# Mutation by mutation: a minibinder for a DUF6950 protein

The target is a DUF6950 domain-containing protein from Paracoccaceae, and the binder is a minibinder.

Target sequence: MSSAEIDALKAHWRSSRFEWGGANCALSVCDYVRDRTGVDPAAPWRGAYSDEDSARAILDAHGGLLGLFRYGMEQAGFPEGEAIAGRPVVARVFGVEAAGVCAGPRQIFRTERGVLEMRAEVLGAWIV

Starting binder sequence: MSEDEKIIEEIKKKFPEPLIMAGVKAPLEGEDVILYQDGEFSKFLRELSKKYPDSEYLKRLLKVVKEAN

Predicted structure:
């Protein structure tokens, strides 16, 4: 993954409307993977929730966001690997478990109002 | 409690998303961060800087916040 592709993703996430909070960072990362590969790691659970409570229920059923991503990535055929630029990650930042994309030493995360870019403890990363 | 904690609580009351709040807290811990957020967020921080004009934390936070288009 080139730095130009990472910059394009950041620009896309900065300029796009984000209408729903909660686990939508997860769907944004899965959209990114689907757009790159043609395979949607969120296929088993995309559309299975419509609000914060139903999103929490899905997460709890899979042991949290890391478990949900492990399940979806396994179903999509994407093996776990090292966090390098362009790879989807699940990371912890100040106690917040979130889905993002590796940009090198920093991870990028979509927020309701834009993008957060910072160092985070990578809990899992996938080869896509 | 502390001034920094009061400021963080005021931000959290208006913008409670956990990922946004992680970026808000990052300058307090000296972490490298870039936080691209909308103009409403930036405007609120500038209003807080008038309320807390000597806050070194807010000065650092404003440096890492970029306005999303």
């Amino acid at each position: 993954m080139s730095s130009a592709e990472i910059d394009a993703l950041k620009a896309h996430w900065r300029s796009s409307r984000f209408e729903w909070g909660g686990a939508n960072c997860a769907l944004s990362v899965c959209d990114y993977v689907r757009d790159r590969t043609g395979v949607d790691p969120a296929a088993p659970w995309r559309g299975a929730y419509s609000d914060e409570d139903s999103a929490r229920a899905i997460l709890d059923a899979h042991g949290g966001l890391l478990g949900l991503f492990r399940y979806g990535m396994e179903q999509a055929g994407f093996p776990e690997g090292e966090a390098i630029a362009g790879r989807p990650v699940v990371a912890r930042v100040f106690g917040v478990e979130a889905a993002g994309v590796c940009a090198g030493p920093r991870q990028i995360f979509r927020t309701e109002r834009g993008v957060l870019e910072m160092r985070a403890e990578v809990l899992g990363a996938w080869i896509v | 409690m502390s001034e920094d904690e009061k400021i963080i609580e005021e931000i959290k009351k208006k913008f409670p998303e956990p990922l946004i709040m992680a970026g808000v807290k990052a300058p307090l811990e000296g972490e490298d961060v870039i936080l691209y957020q909308d103009g409403e967020f930036s405007k609120f921080l500038r209003e807080l800087s008038k309320k807390y004009p000597d806050s070194e934390y807010l000065k650092r936070l404003l440096k890492v916040v970029k306005e999303a288009n």

The structures and binding outcomes here are all computed predictions; none has been measured in a laboratory.

1. The starting design serves as the current lead. Its P18, in the second helix, rests against the target's V96, while Q37, on the binder's strand, hydrogen-bonds to the target's T111 and lies along R113. What do P18A and Q37N do together? The pair is predicted to bind much more weakly, so the starting design remains the current lead. The model no longer settles on a reliable placement, so there are no new contacts to read. Both mutations shorten a side chain that reaches the target, and lost reach is a plausible reason, though the two can't be separated.

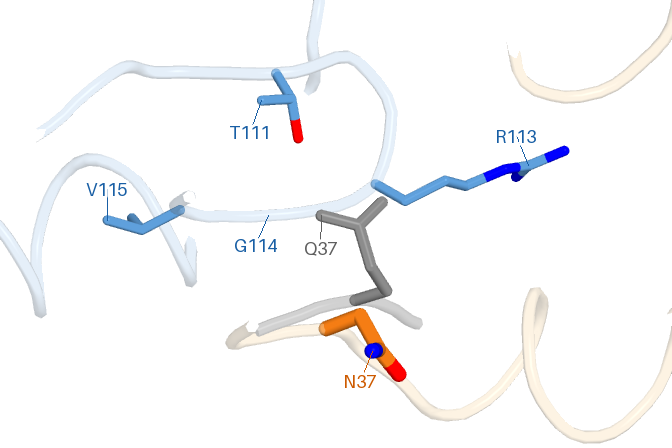
Close-up of Q37N, with the old side chain in gray, the new one in orange and the target's T111, R113, G114 and V115 in blue. Throughout, dashed lines are the polar contacts of just the one model drawn; a bond that most other predictions lack is treated as absent in the text.

2. In the current lead, E17 sits in a loop and hydrogen-bonds to the backbone of the target's E112, despite the like charge of that residue's side chain. L19, in the second helix, touches C25, A98 and F109, and V33, in a loop, touches M118. How does the design respond to E17K, L19I and V33A? The predicted effect is strongly negative, and the lead is unchanged. Again no dependable placement emerges. Lysine's positive charge should suit E112, so charge at position 17 doesn't explain the result; the smaller alanine at 33 may give up contact with M118, but nothing here isolates it.

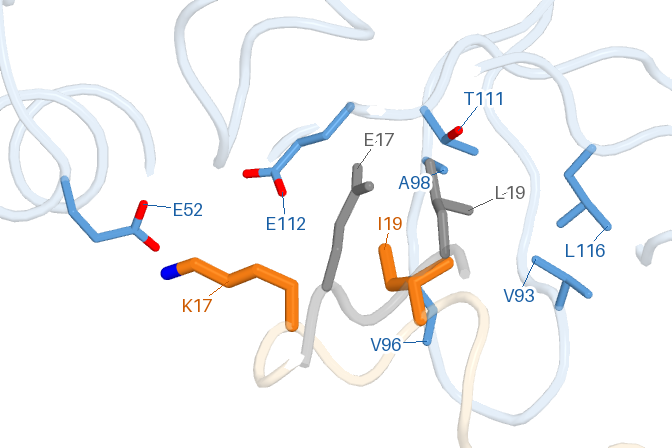
Close-up of L19I and E17K, laid onto the earlier design's pose, with the target's E52, V93, V96, A98, T111, E112 and L116.

3. Next come E17Q and D38T. E17 has the contacts just described, and also touches T111. D38, in the loop after the strand, forms a salt bridge with the target's R113 and a backbone-to-backbone hydrogen bond with it. Can uncharged side chains take over at both places? The prediction says no: the variant is expected to bind much more weakly, and the current lead stays. Its placement is too uncertain to describe. Threonine has no charge to offer R113, which probably hurts, although E17Q may contribute.

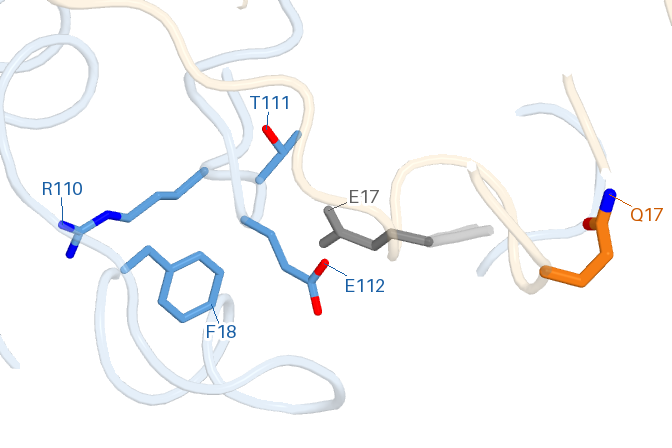
Close-up of E17Q, laid onto the earlier design's pose, with the target's F18, R110, T111 and E112.

4. On the strand of the current lead, I34 lies against the target's E117 and pairs with it through a backbone hydrogen bond, while L35 touches L116. Near the binder's end, A68 rests on R14. What follows from I34T, L35M and A68V? This variant is predicted to bind more tightly, and it becomes the current lead with all three mutations. T34 keeps the backbone bond to E117 and adds a hydrogen bond to R106. V68 still rests on R14, but M35 makes only slight contact with V115 and L116. Elsewhere, L19 loses C25 and Q37 loses its bond to T111. Threonine's polar group can bond to an arginine where isoleucine's can't, a likely benefit, though the credit belongs to the set.

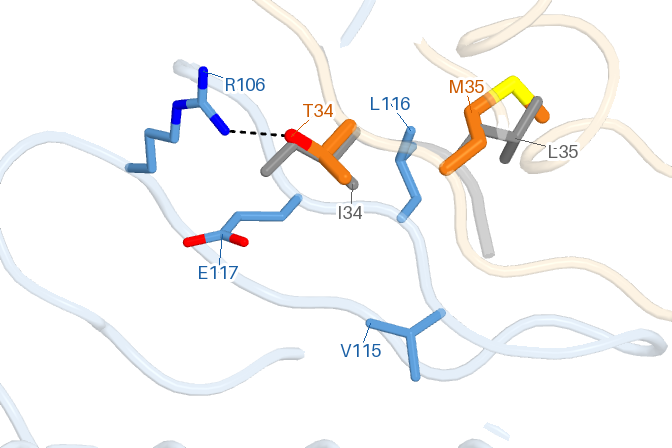
Close-up of I34T and L35M, with the target's R106, V115, L116 and E117.

5. Three residues change in this step: F15M, T34Q and V68T. In the current lead, the loop residue F15 lies on the target's R113, T34 bonds to R106 and, through its backbone, to E117, and V68 rests on R14. Do the replacements hold these contacts? The trio is predicted to bind much more weakly, and the lead is kept. The model gives no trustworthy placement, so the contacts can't say which mutation matters. Methionine lacks the aromatic ring that phenylalanine sets beside R113, which is one possible reason among several.

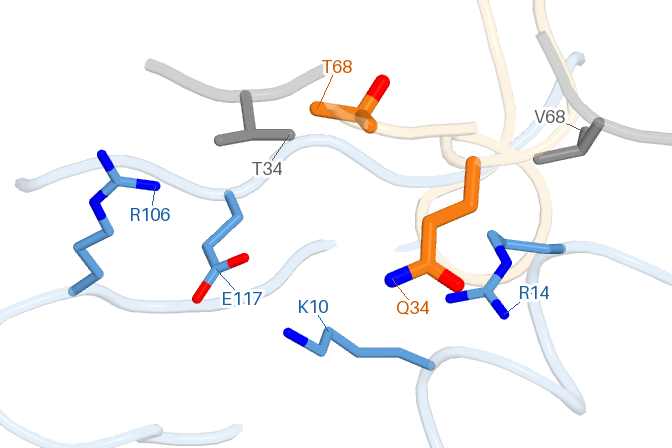
Close-up of V68T and T34Q, laid onto the earlier design's pose, with the target's K10, R14, R106 and E117.

6. Y36, on the strand of the current lead, touches the target's R14 and V115 and makes a backbone hydrogen bond with V115. E17 now only lies against E112. What do E17D and Y36E bring? The predicted effect is positive, and both mutations pass into a new current lead. E36 forms salt bridges with K10 and R14 while keeping the backbone bond to V115. D17 hydrogen-bonds to the backbone of E112, still close to that residue's like charge. L19 regains C25 and reaches L116, and Q37 recovers its bond to T111. A negative side chain between two positive ones is a sensible reason for the gain, but E17D may share in it.

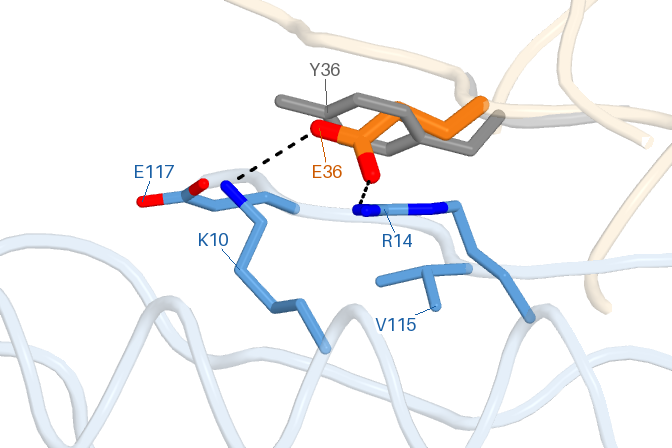
Close-up of Y36E, with the target's K10, R14, V115 and E117.

7. Does the current lead tolerate P18A, A22E and E36F? At the outset, P18 touches the target's V96, A22, in the same helix, touches V93 and F94, and E36 holds its salt bridges with K10 and R14. The answer is a large predicted loss: the variant should bind much more weakly, and the lead doesn't move. No firm placement is found. Glutamate at 22 would set a charge beside the nonpolar V93 and F94, a plausible burden, but the three mutations can't be told apart.

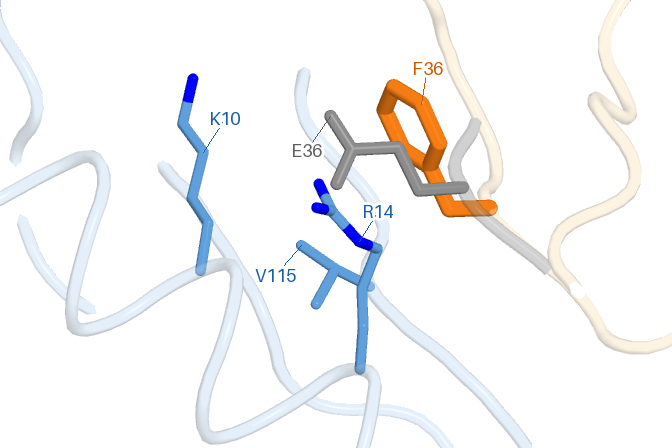
Close-up of E36F, with the target's K10, R14 and V115.

8. Now take F15V, L19F and A22P. In the current lead, F15 covers the target's R113, L19 reaches C25, A98, F109 and L116, and A22 touches V93 and F94. Does this reshaping suit the site? It is predicted to bind far more weakly, leaving the current lead in place, and the model can't position the variant with confidence. Proline tends to disrupt a helix when placed within one, and position 22 is in the second helix, so A22P is a reasonable suspect, though not a proven one.

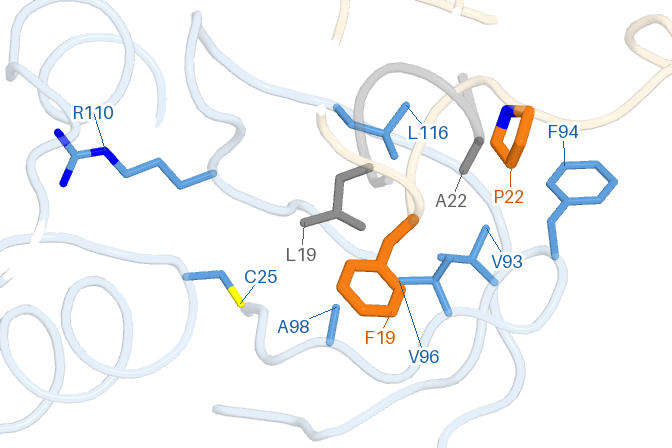
Close-up of L19F and A22P, laid onto the earlier design's pose, with the target's C25, V93, F94, V96, A98, R110 and L116.

9. The mutations here are F15L, E29R and D38E. In the current lead, F15 lies on the target's R113, E29, in the second helix, lies on F94, and D38 holds R113 by a salt bridge and a backbone hydrogen bond. Would such substitutions go unnoticed? Not according to the prediction, which is strongly negative; the current lead survives. Yet L15 still touches R113, R29 still touches F94, and E38 keeps both of its bonds to R113. K25 gains F94, and A26 loses M118. These contacts don't account for so large a drop.

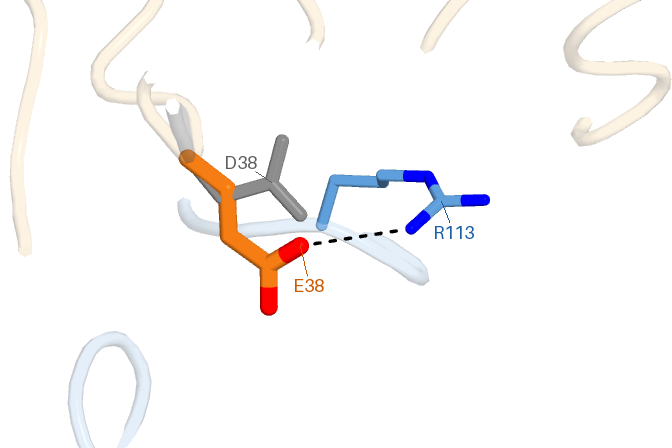
Close-up of D38E, with the target's R113.

10. What happens when F15H, A22E and E31I are combined? In the current lead, F15 lies on the target's R113, A22 touches V93 and F94, and the loop residue E31 only grazes F94, M118 and R119. The variant is predicted to bind much more weakly, and the lead stands. H15 has only slight contact with R113, E22 still meets V93 and F94, and I31 now rests on F94. L19 gains V93 but loses F109, P18 loses V96, A26 loses M118, and E36 comes near the like-charged E117. The charge of E22 against nonpolar V93 and F94 may be part of the cost.

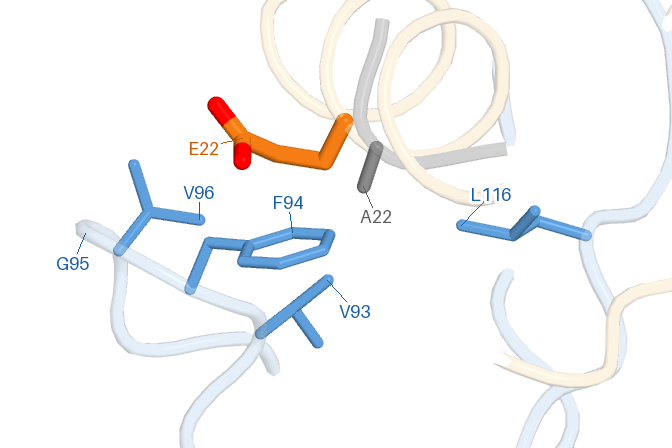
Close-up of A22E, with the target's V93, F94, G95, V96 and L116.

11. A22Q and K25M both fall in the second helix. The current lead's A22 touches the target's V93 and F94, and its K25 has only slight contact with F94. Is more side chain here an advantage? The predicted effect is heavily negative, and the lead remains. Q22 keeps both neighbors, M25 settles on F94, and E31 reaches F94 too. Against that, P18 loses V96, L19 loses L116, and E36 sits near the like charge of E117. A polar glutamine beside nonpolar V93 and F94 is a likely mismatch, though K25M isn't cleared.

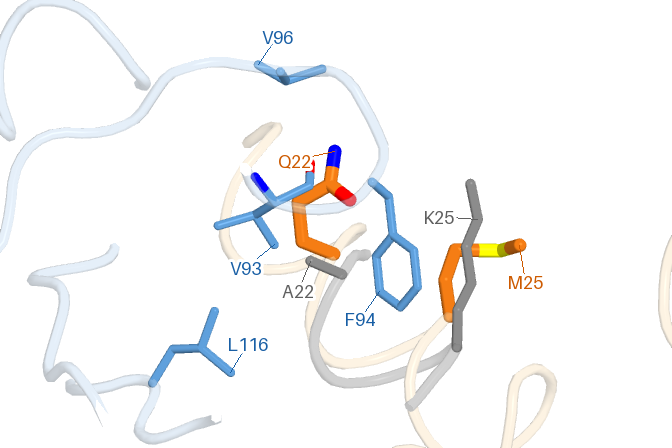
Close-up of A22Q and K25M, with the target's V93, F94, V96 and L116.

12. In the current lead, Q37 hydrogen-bonds to the target's T111 and to the backbone of V115, and next to it D38 has its salt bridge and backbone bond with R113. What becomes of them under Q37N and D38Y? The pair is predicted to bind much more weakly and isn't carried forward. N37 makes only faint contact with R113 and G114. Y38 lies over those same two residues, without the salt bridge or the backbone bond. L19 gains T111, while E36 nears E117. Tyrosine can't replace aspartate's negative charge opposite R113, a probable part of the loss.

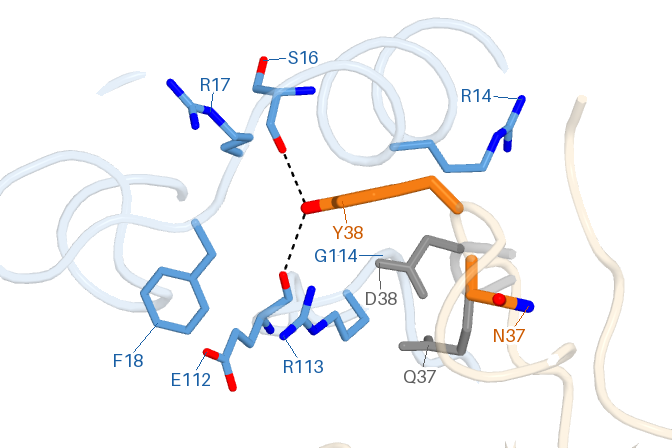
Close-up of D38Y and Q37N, with the target's R14, S16, R17, F18, E112, R113 and G114.

13. I20 and G23 belong to the second helix. In the current lead, I20 touches the target's T111 and R113, G23 just meets L116, and Q37 bonds to T111 and the backbone of V115. Is there room for I20W and G23V, alongside Q37T? The prediction is much weaker binding, so the current lead is retained, and no clear placement is available. Tryptophan and valine both add bulk on the side of the helix that meets the target, so crowding is a fair guess, with Q37T a further possible cause.

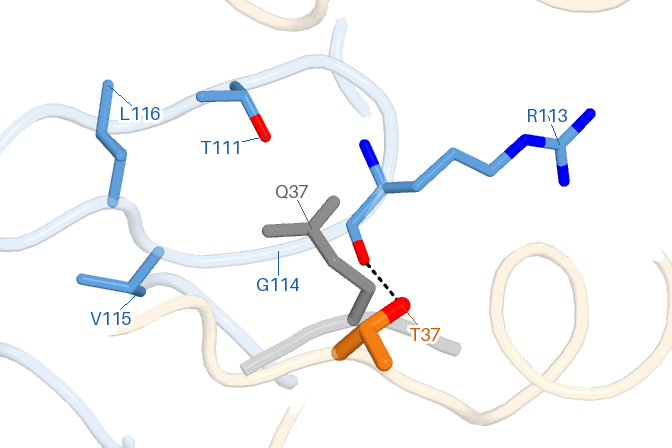
Close-up of Q37T, with the target's T111, R113, G114, V115 and L116.

14. How do K25L, L28H and Q37L fare as a set? In the current lead, K25 scarcely meets the target's F94, L28 has no steady contact with the target, and Q37 makes its two hydrogen bonds, to T111 and the backbone of V115. The variant is predicted to bind more tightly, and all three mutations enter the new current lead. L25 now rests on F94, H28 still has no steady contact, and L37 gives up the hydrogen bonds to lie on R113 and G114. L19 also gains T111, and M35 gains L116. A nonpolar leucine suits the aromatic F94 better than a charged lysine does, a likely but unisolated source of the gain.

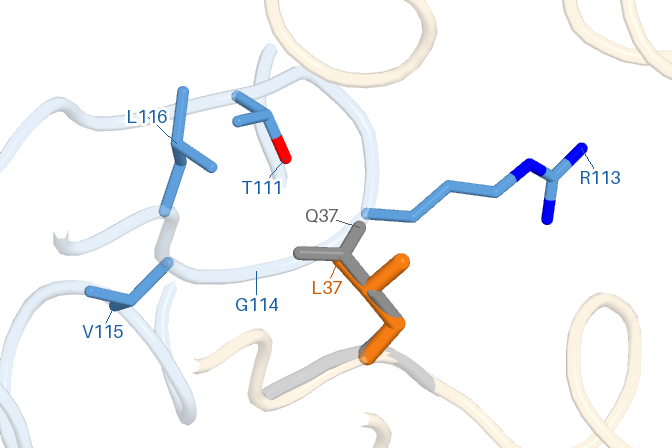
Close-up of Q37L, with the target's T111, R113, G114, V115 and L116.

15. Consider F15W, D17I and A22L. In the current lead, F15 lies on the target's R113, D17 bonds to the backbone of E112, and A22 touches V93. Do larger nonpolar side chains improve matters? The predicted effect is strongly negative, and the lead holds. W15 still covers R113, I17 touches E112 without the hydrogen bond, and L22 spreads over V93, F94 and V96. A26 gains F94, but P18 loses V96, L19 loses A98 and L116, and E36 approaches E117. The bulk of L22 may push its neighbors out of place, though the other mutations could also contribute.

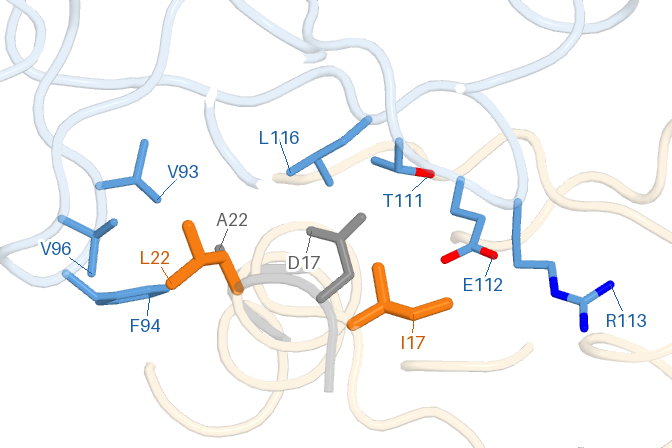
Close-up of A22L and D17I, with the target's V93, F94, V96, T111, E112, R113 and L116.

16. E36 of the current lead makes salt bridges with the target's K10 and R14 and a backbone hydrogen bond with V115, while V68 rests on R14. What is the effect of E36Y with V68Q? Predicted binding is about the same, and the current lead is kept. Y36 loses the salt bridges but touches R14 and V115 and keeps the backbone bond. Q68 hydrogen-bonds to R14, at both its side chain and its backbone. The new bonds may offset the lost charge pairing.

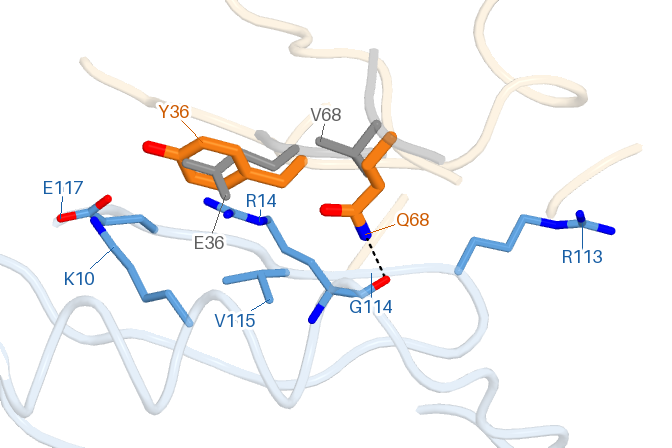
Close-up of E36Y and V68Q, with the target's K10, R14, R113, G114, V115 and E117.

17. In this step A22I, E29L and L37R meet the current lead, where A22 touches the target's V93, E29 touches F94, and L37 lies on R113 and G114. Does wider contact pay? The variant is predicted to bind more weakly, a plain loss rather than a large one, and the lead stays. I22 reaches V93, F94, V96, L116 and M118, L29 remains on F94, and R37 bonds to T111 and to the backbone of E112 and R113. But F15 loses R113, P18 loses V96, L19 loses F109, and E36 nears E117, while A26 gains F94. R37 also brings a positive charge close to R113, a plausible penalty.

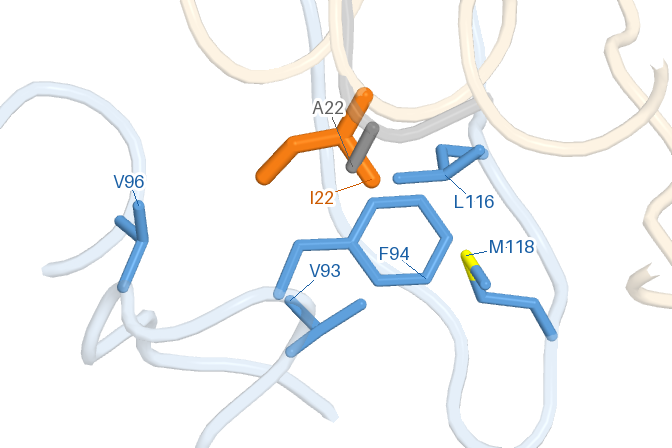
Close-up of A22I, with the target's V93, F94, V96, L116 and M118.

18. L19 of the current lead touches the target's C25, A98, F109, T111 and L116, and A26, further along the helix, touches M118. What do L19A and A26R change? The pair is predicted to bind much more weakly and is set aside. A19 has only light contact with V93, F109, T111, L116 and M118. R26 stays on M118 and bonds to the backbone of R119, D17 gains T111, and E29 loses F94. Alanine is probably too small to fill leucine's place, though A26R may add to the loss.

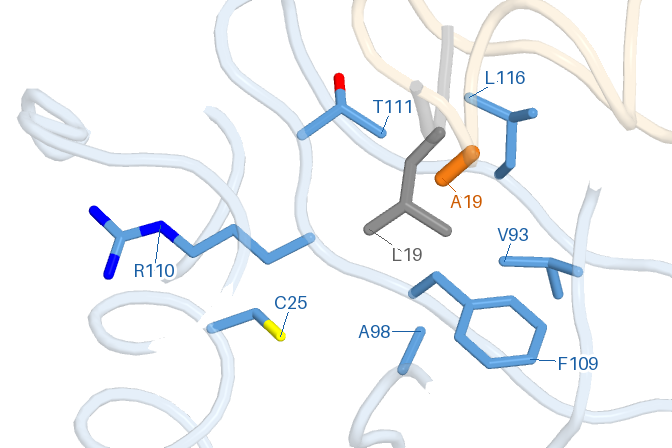
Close-up of L19A, with the target's C25, V93, A98, F109, R110, T111 and L116.

The best design overall is the lead from step 14, predicted to bind much more tightly than the starting design. It carries E17D, K25L, L28H, I34T, L35M, Y36E, Q37L and A68V.

Final binder sequence: MSEDEKIIEEIKKKFPDPLIMAGVLAPHEGEDVTMELDGEFSKFLRELSKKYPDSEYLKRLLKVVKEVN

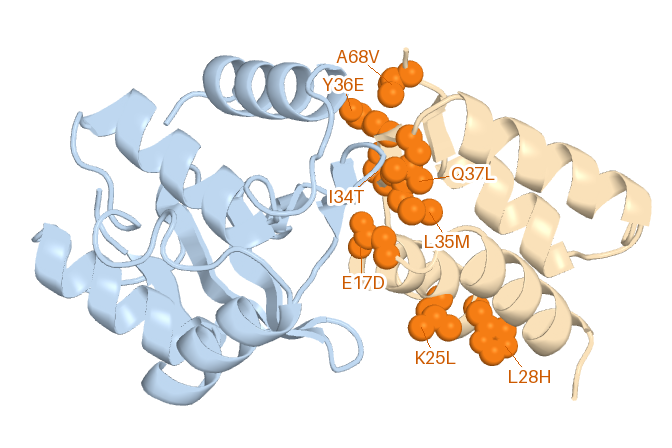
The whole final complex, with the target in pale blue, the binder in pale orange and the side chains that differ from the start as orange spheres.

What, then, does this target want from a binder? The predictions favor a nonpolar helix face: P18 against V96, L19 among C25, A98, F109, T111 and L116, and a leucine at 25 on F94. Position 22 favors a small alanine; variants with charged, polar, bulkier or proline replacements there all fare worse. Every replacement tried at 15 or 19 also sits in a losing set, which favors F15 beside R113 and L19 in its place.

Around the target's charged residues, the predictions favor D38 opposite R113, an acidic residue at 17 bonding to the backbone of E112, and threonine at 34 near R106. Position 36 accepts glutamate, facing K10 and R14, or tyrosine when glutamine is at 68. At 37, leucine belongs to a winning set, while asparagine, threonine and arginine appear only in losing ones.

The patterns to avoid are charge beside V93 and F94, extra bulk at 22, and loss of the acid at 38. Since the mutations always come in groups, each of these remains a lean, not a rule.